The target is a DUF5085 family protein from Lactobacillaceae.

Target sequence: MVGYEQAITEKNVIEYKCIADMDMMNEAFQDFAQTIKDAGYTPVKSIFYANGGEIDQTENIPLQIFVPVAEDYHGKLPENFIYRSYFQIRHLLSVRVKGMTNLDFARGLEKLGQAVLETGDLEDPNTPTFFVFHELNGEIYTDISVGLQRRWED

Starting minibinder sequence: MSSVTVRIDEKKDGVLRLTVIERGDGEEYKAKVTLYYDDNGKLVVEIEISEGMSERAIKILKFLLTLLEPLLQQ

Predicted structure:
């Protein structure tokens, strides 16, 4: 099932922007998590991320890594870390995927691509693909989201 | 080609227990993972992996440990 007009809304989010190869993304997440801890911030939800690359891109991927934290801004963040007291991305088309493999994600992305065509809207090239992790009834799901452009006549 | 899913078995008293399940071609492999912070605040990761679990599934497991660690602080 594809969700229309979805949003990601969080408060007290720390964001890190980088360029990473696919095979180094786990290291980037680990470095992010350690930096947050060393800076004295306390995560309150799972890390989520955005892939700004093309489909099937494996090198030089524009990556954004996010985590909601408990604290208001108190400094001590290195370069390329951004504190946002409020974070919101709207106009998302989202699919919920149970499996964690690249194949499982690809199936979700195919559903999103088909849904974009069915809506008659255009995908927003300025909105990366978001991956947000949720627990439901003891199972972990991934919400994969793409942005839609606002129509002129809206 | 295999699928990998994750189930939270227990989340209480500062301990997170997970089962990572790899399924494909009529086979099933599991990893049992226990995460907690020791008395010094260091993360402890205890993993029991079924023989035959793919490197891809192990990589997904490591990825998930990084993303889910913040849940222990809740």
């Amino acid at each position: 099932m594809v969700g229309y007009e979805q949003a990601i809304t969080e408060k007290n989010v720390i964001e890190y922007k980088c360029i990473a190869d696919m095979d180094m993304m786990n290291e980037a997440f680990q470095d992010f998590a350690q930096t947050i801890k060393d800076a004295g911030y306390t995560p309150v939800k799972s890390i989520f991320y955005a892939n700004g690359g093309e489909i099937d891109q494996t090198e030089n991927i524009p990556l954004q890594i996010f985590v909601p934290v408990a604290e208001d801004y108190h400094g001590k963040l290195p370069e390329n870390f951004i504190y946002r007291s409020y974070f919101q991305i709207r106009h998302l088309l989202s699919v919920r995927v149970k499996g964690m493999t690249n194949l499982d994600f690809a199936r979700g992305l195919e559903k999103l691509g088909q849904a974009v065509l069915e809506t008659g809207d255009l995908e927003d090239p300025n909105t990366p693909t978001f991956f947000v992790f949720h627990e439901l009834n003891g199972e972990i799901y991934t919400d994969i989201s793409v942005g839609l452009q606002r129509r002129w006549e809206d | 080609m295999s699928s990998v899913t994750v189930r939270i078995d227990e989340k209480k008293d500062g301990v997170l227990r997970l089962t990572v399940i790899e399924r494909g071609d009529g086979e099933e492999y599991k990893a049992k993972v226990t995460l907690y912070y020791d008395d010094n605040g260091k993360l402890v990761v205890e993993i029991e992996i079924s023989e035959g679990m793919s490197e891809r599934a192990i990589k997904i497991l490591k990825f998930l440990l990084t993303l889910l660690e913040p849940l222990l602080q809740q």

All structures and binding outcomes described here are computed from models of the target–binder complex, and none is measured.

## Candidate 1

Ile8→Leu/Phe63→Leu alters the binder's first strand and its helix. The starting design, which serves as the parent sequence, has no reliable placement on the target, so neither original residue has known partners. Verdict: a predicted loss. The candidate is also unplaced, leaving no contacts to explain the result.

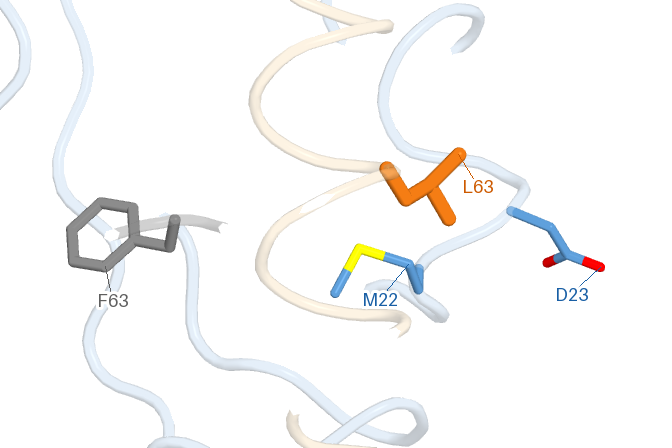
Binder Phe63→Leu near target Met22 and Asp23, with the old binder superposed on the new pose (old side chain gray, new orange, target residues blue). In every panel, a dashed line is a polar contact in that particular model; the description keeps to bonds found in a majority of the models.

## Candidate 2

Leu67→Phe/Leu68→Phe puts aromatic rings at adjacent helix positions, neither with established contacts. The pair is expected to lower affinity for the target. The binding mode stays uncertain, so crowding by the larger side chains is only a conjecture.

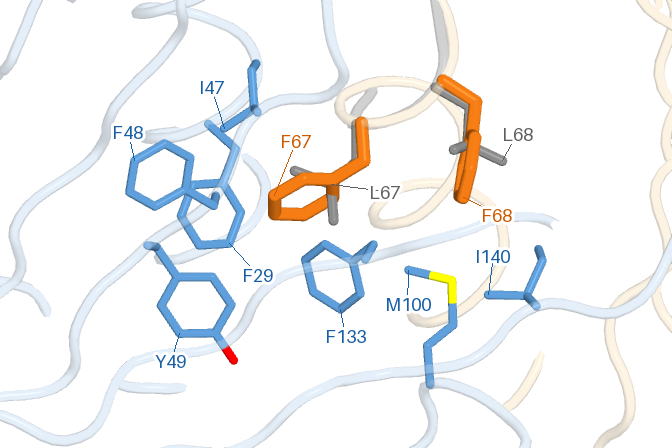
Binder Leu67→Phe/Leu68→Phe with target residues including Phe29, Ile47 and Phe133.

## Candidate 3

Leu71→Val shortens a late helix residue whose partners are unknown. For binding to the target, the replacement is predicted to be harmful. Valine branches close to the backbone and generally suits helices less well than leucine, but no dependable complex supports that explanation.

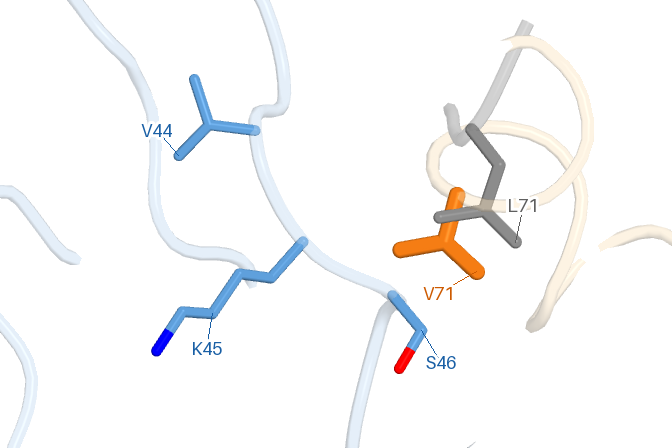
Binder Leu71→Val with target Val44, Lys45 and Ser46.

## Candidate 4

Thr66→Phe/Pro70→Glu adds a ring and a negative charge to the helix, again at positions without assigned contacts. The modelled verdict is a loss. Although removing proline usually steadies a helix, the binder still finds no clear placement, and the two effects cannot be separated.

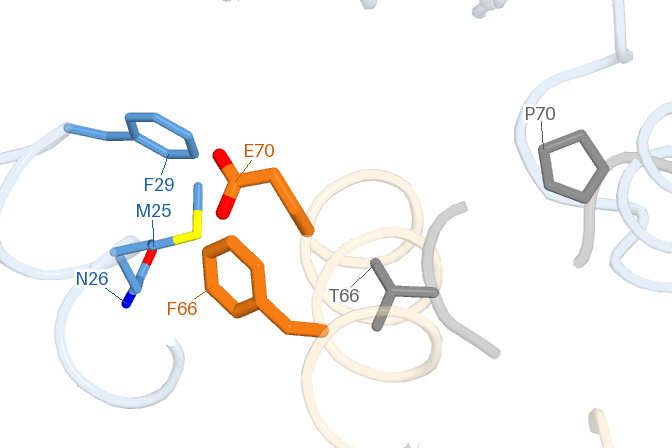
Binder Thr66→Phe/Pro70→Glu near target Met25, Asn26 and Phe29, with the old binder superposed on the new pose.

## Candidate 5

Val6→Tyr/Lys59→Tyr introduces tyrosine into both the first strand and the helix, where the original residues have no defined partners. These replacements are expected to lower affinity. The added aromatic surface yields no trustworthy interface, and the cause remains open.

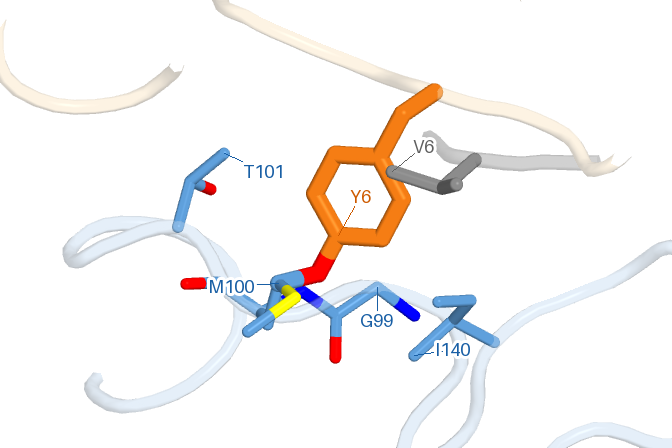
Binder Val6→Tyr with target Gly99, Met100, Thr101 and Ile140.

## Candidate 6

Ser3→Val/Gln74→Ile exchanges polar residues near the binder's two ends for hydrophobic ones. Neither has established contacts in the parent sequence. For binding, the combination is computed to be harmful. The complex remains too uncertain to show why.

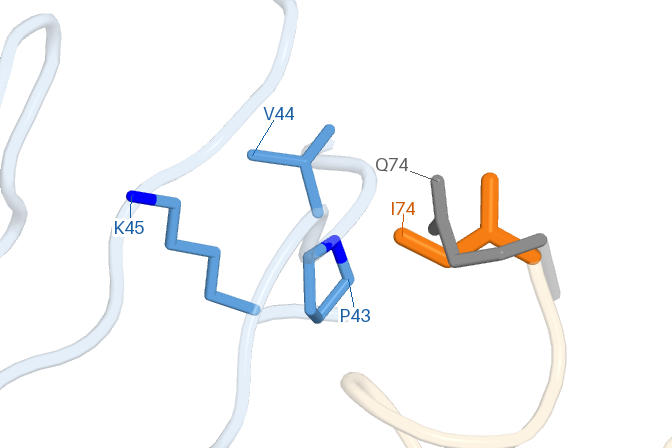
Binder Gln74→Ile with target Pro43, Val44 and Lys45.

## Candidate 7

Lys62→Tyr trades a positive charge in the helix, with no known partner, for an aromatic ring. Verdict: predicted to be about neutral. Since neither design docks convincingly, this says little about the position, and the parent sequence is retained.

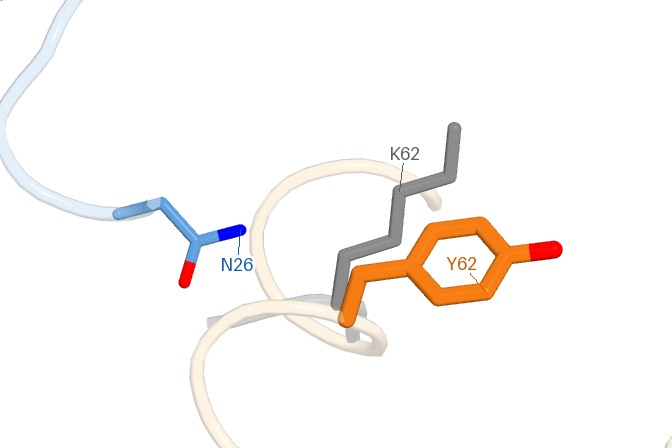
Binder Lys62→Tyr with target Asn26.

## Candidate 8

Val4→Lys/Gln73→Ser places a charge in the first strand and shortens a polar residue at the helix end, both without assignable contacts. The pair is expected to reduce affinity. Lysine favors strands less than valine does, but no credible pose emerges to locate the cost.

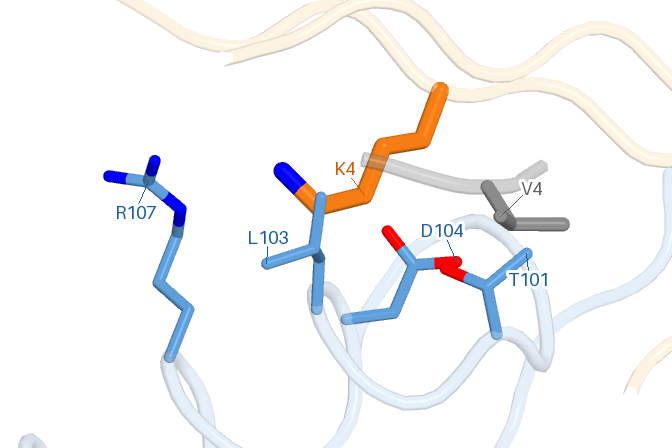
Binder Val4→Lys near target Thr101, Leu103, Asp104 and Arg107, with the old binder superposed on the new pose.

## Candidate 9

Arg56→Leu/Leu67→Ala removes a charge from one part of the helix and bulk from another, in a parent sequence that still lacks defined contacts. For binding to the target, the pair is predicted to be beneficial, and this candidate becomes the parent sequence.

A well-defined complex now appears. Binder Ala67 rests against target Phe133 and forms a main-chain hydrogen bond with target Ile47, while binder Leu56 only grazes target Thr101. The small alanine plausibly lets the helix approach closely enough for the backbones to meet, although the simultaneous change prevents giving it sole credit.

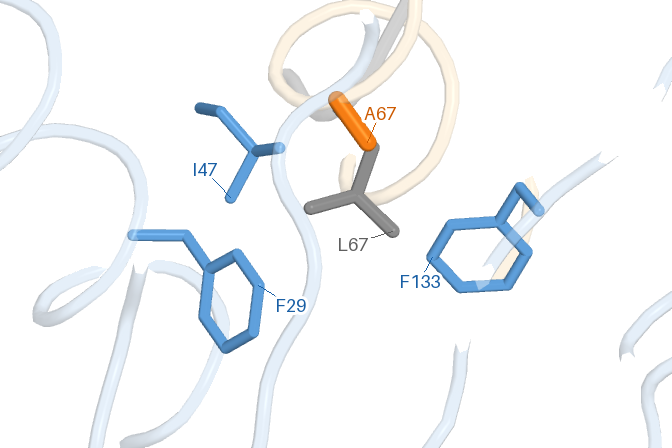
Binder Leu67→Ala with target Phe29, Ile47 and Phe133.

## Candidate 10

Arg7→Trp replaces a first-strand residue that lies against target Glu139. Verdict: a large predicted loss. The binder no longer has a reliable placement. A flexible, positive side chain probably suits this acidic neighbor much better than a rigid, uncharged ring system.

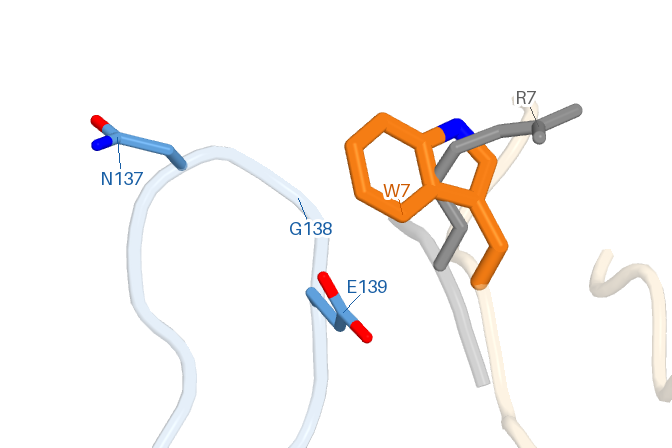
Binder Arg7→Trp with target Asn137, Gly138 and Glu139.

## Candidate 11

Ile60→Arg changes a helix residue that sits against target Met100 and Thr101. The replacement is expected to lower affinity sharply. The defined pose disappears, probably because a long, charged side chain is costly to bury against methionine and cannot reproduce compact hydrophobic packing.

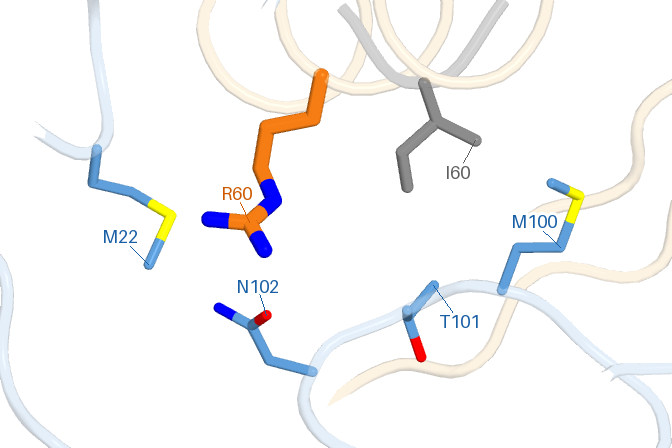
Binder Ile60→Arg with target Met22, Met100, Thr101 and Asn102.

## Candidate 12

Ala67→Leu/Glu69→Lys restores the original leucine and reverses a nearby charge. In the parent sequence, Ala67 contacts target Ile47 and Phe133, and Glu69 forms a salt bridge with target Lys37. For binding, the combination is predicted to be very harmful. No convincing complex remains. Leucine may hold the helix away from the target, and lysine may repel Lys37; either or both could be responsible.

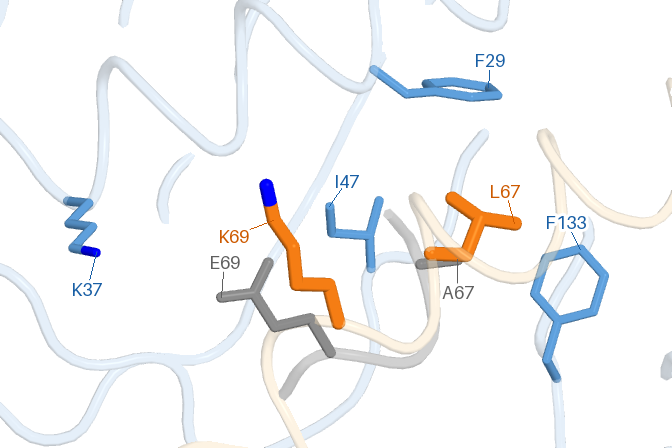
Binder Ala67→Leu/Glu69→Lys with target Phe29, Lys37, Ile47 and Phe133.

## Candidate 13

Ile8→Leu/Leu64→Met makes two conservative hydrophobic replacements. Binder Ile8 lies against target Glu135 and Ile140 and shares a backbone hydrogen bond with Gly138, while binder Leu64 contacts target Met100. The computed verdict is a large loss. The placement becomes uncertain, suggesting that side-chain shape matters at one or both sites. Ile8→Leu also features in the unfavorable first candidate, but never appears alone.

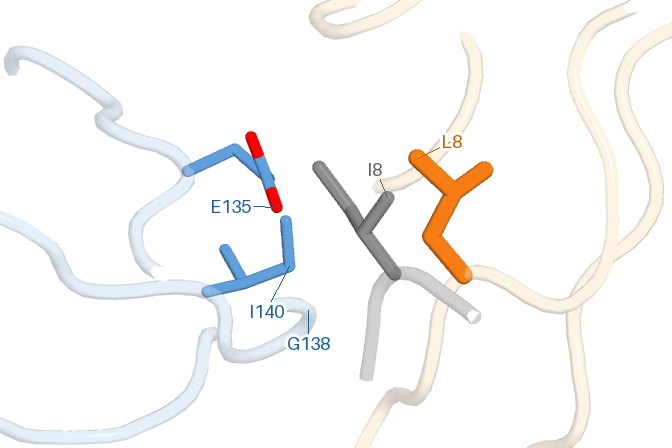
Binder Ile8→Leu with target Glu135, Gly138 and Ile140.

## Candidate 14

Lys59→Asn/Phe63→Met alters successive turns of the helix. Binder Lys59 makes a hydrogen bond involving backbone with target Asn26, and binder Phe63 meets the target's aromatic Phe29, Tyr49 and Phe133. The pair is expected to raise affinity and is carried forward in the parent sequence.

Asn59 only brushes target Asn26, while Met63 settles against target Met25, Asn26 and Phe29. The pose shifts: binder Ser2 gains a hydrogen bond to target Asp104, and binder Val4 switches its backbone partner from target Met100 to Ile140. Flexible methionine may let the helix seat more comfortably, but neither replacement is isolated.

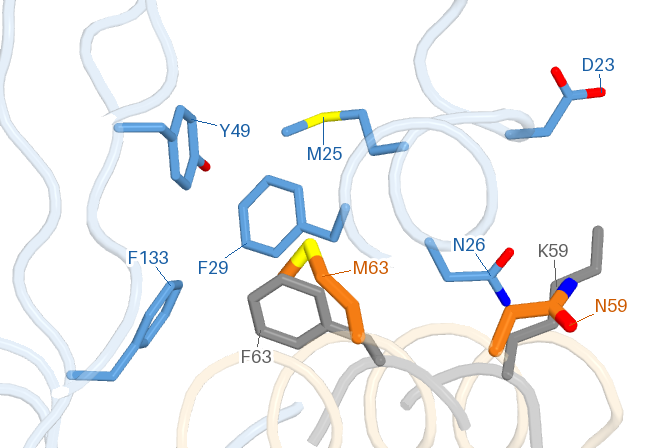
Binder Lys59→Asn/Phe63→Met with target residues including Met25, Asn26, Phe29, Tyr49 and Phe133.

## Candidate 15

Leu43→Tyr enlarges a residue in the binder's fourth strand that makes only marginal contact with target Gln30. For binding, it is predicted to be largely inconsequential, so the parent sequence stands. The tyrosine finds no lasting partner. Binder Asn40 and Lys42 lose contact with target Gln34, while binder Pro70 gains contact with target Lys45. Position 43 appears peripheral.

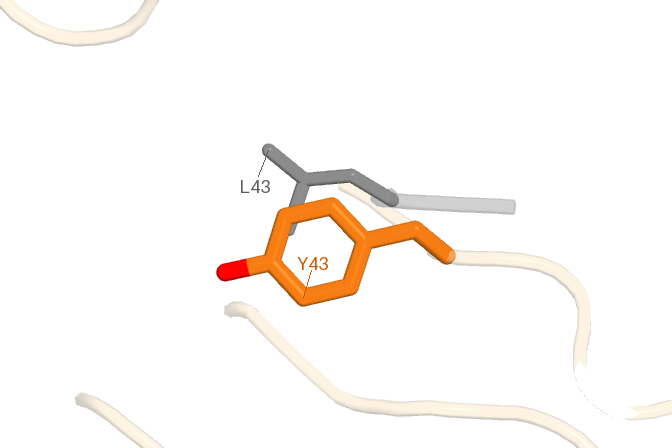
Binder Leu43→Tyr, with the old binder superposed on the new pose and no target residue near enough to draw.

## Candidate 16

Val6→Ala trims a first-strand residue that touches target Gly138 and Ile140 and forms a backbone hydrogen bond with Gly138. Verdict: a large predicted gain, making this the parent sequence.

The pose shifts, and Ala6 both rests on target Ile140 and bonds to its backbone. Binder Val4 regains its backbone bond with target Met100 and its packing on Thr101, and binder Ser3 takes over from Ser2 in bonding to target Asp104. The smaller side chain seems to let the strand align more favorably between the target segments bearing Met100 and Ile140. Valine is normally the better strand former, so local fit probably outweighs that preference.

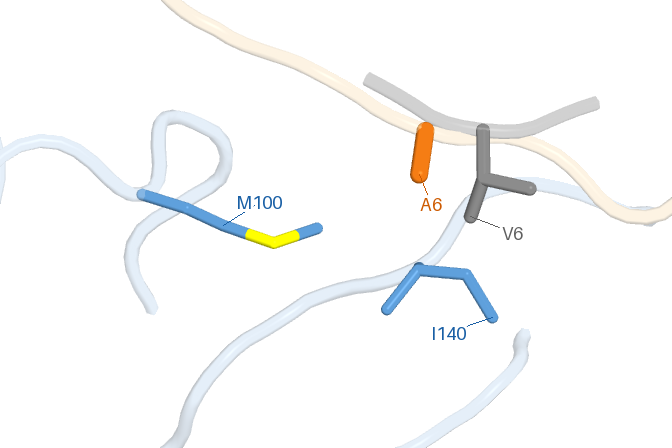
Binder Val6→Ala near target Met100 and Ile140, with the old binder superposed on the new pose.

## Candidate 17

Pro70→Gly removes a helix residue's ring, which lies against target Pro43 and Lys45. The replacement is expected to leave affinity roughly intact and is not adopted. Glycine only skims target Pro43, Val44 and Lys45. Binder Met63 gains contact with target Phe133 but leaves Met25, and binder Ser3 loses its bond to target Asp104. These adjustments may offset one another, and the proline ring appears dispensable.

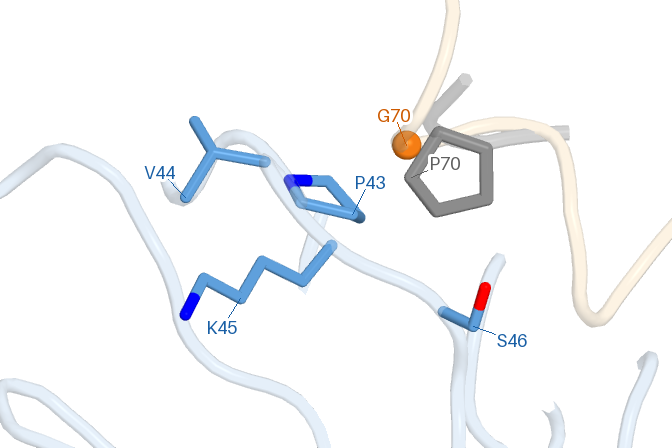
Binder Pro70→Gly with target Pro43, Val44, Lys45 and Ser46.

## Candidate 18

Ile60→Leu moves the branch in the side chain that contacts target Met100 and Thr101. For binding, the change is computed to make little difference, and the parent sequence is kept. Leucine retains both partners, with small rearrangements elsewhere, including the loss of binder Lys62's contact with target Asn26. Together with the arginine result, this suggests that a medium-sized hydrophobic residue matters more here than its exact branching.

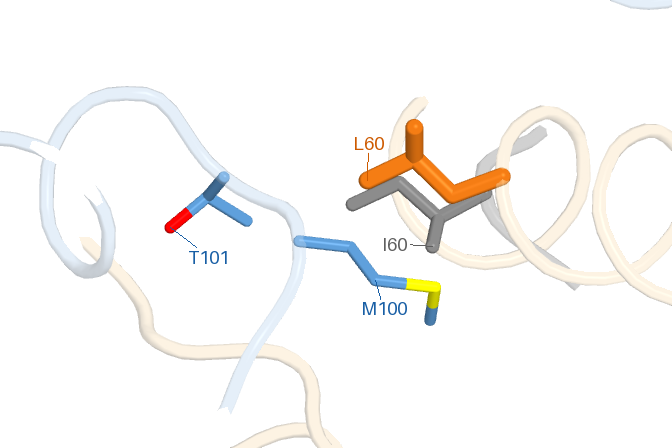
Binder Ile60→Leu with target Met100 and Thr101.

## Candidate 19

Glu69→Asp keeps the negative charge but shortens the helix side chain that forms a salt bridge with target Lys37. Verdict: a predicted loss, so the parent sequence is unchanged. Aspartate makes no persistent target contact, and new contacts from binder Ser2, Val4 and Ile8 do not compensate. The charge probably needs glutamate's extra methylene to reach the lysine.

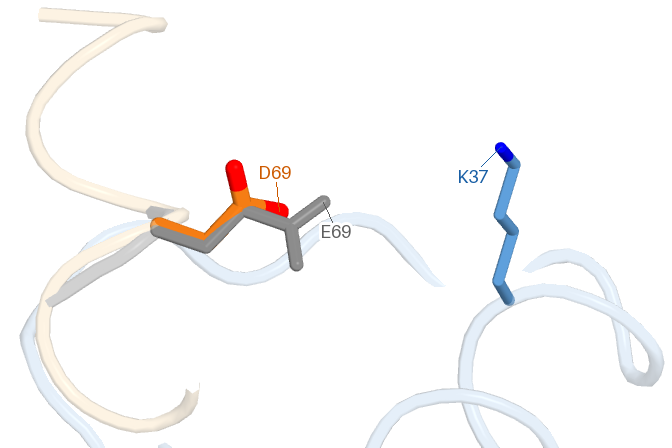
Binder Glu69→Asp with target Lys37.

## Final design and target preferences

The best design overall is candidate 16, which carries Val6→Ala/Arg56→Leu/Lys59→Asn/Phe63→Met/Leu67→Ala. It is predicted to bind far better than the starting design and has a confidently modelled interface.

Final sequence: MSSVTARIDEKKDGVLRLTVIERGDGEEYKAKVTLYYDDNGKLVVEIEISEGMSELAINILKMLLTALEPLLQQ

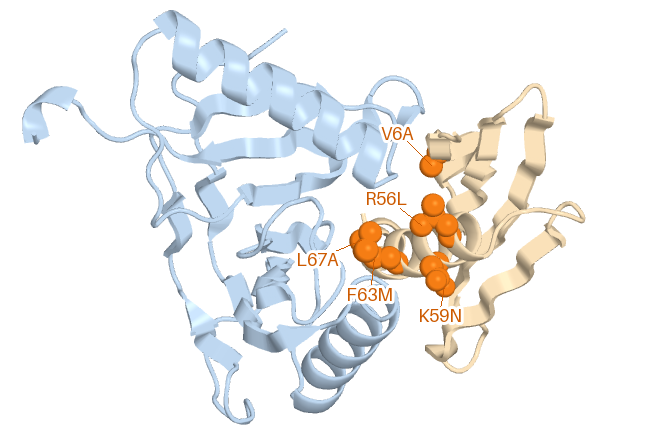
The whole final complex, with the target pale blue, the binder pale orange and side chains that differ from the start as orange spheres.

The predictions favor a binder that engages this target with both a strand and a helix. Along the strand, binder Val4, Ala6 and Ile8 form backbone hydrogen bonds with target Met100, Ile140 and Gly138, respectively. Position 6 favors a small side chain, and Ala6 is the only improvement traced to a single replacement. Position 7 favors arginine, which forms a salt bridge with target Glu139 in the final model. Isoleucine is the safer choice at position 8.

Along the helix, the models favor isoleucine or leucine at position 60, against target Met100 and Thr101. Binder Met63, Leu64 and Ala67 cover the hydrophobic surface formed by target Met25, Phe29, Met100 and Phe133, with Ala67 close enough to bond to the backbone of target Ile47. Support for these three residues comes only from paired replacements. Position 69 favors glutamate, which is long enough to reach target Lys37, whereas positions 43 and 70 tolerate the replacements tried.

The predictions argue against tryptophan at binder position 7, arginine at 60 and a shortened acid at 69, and less directly against a positive charge at 69 or added bulk at 67. Overall, they favor small side chains where the backbones meet, hydrophobic packing beside them and complementary charges within reach of their partners.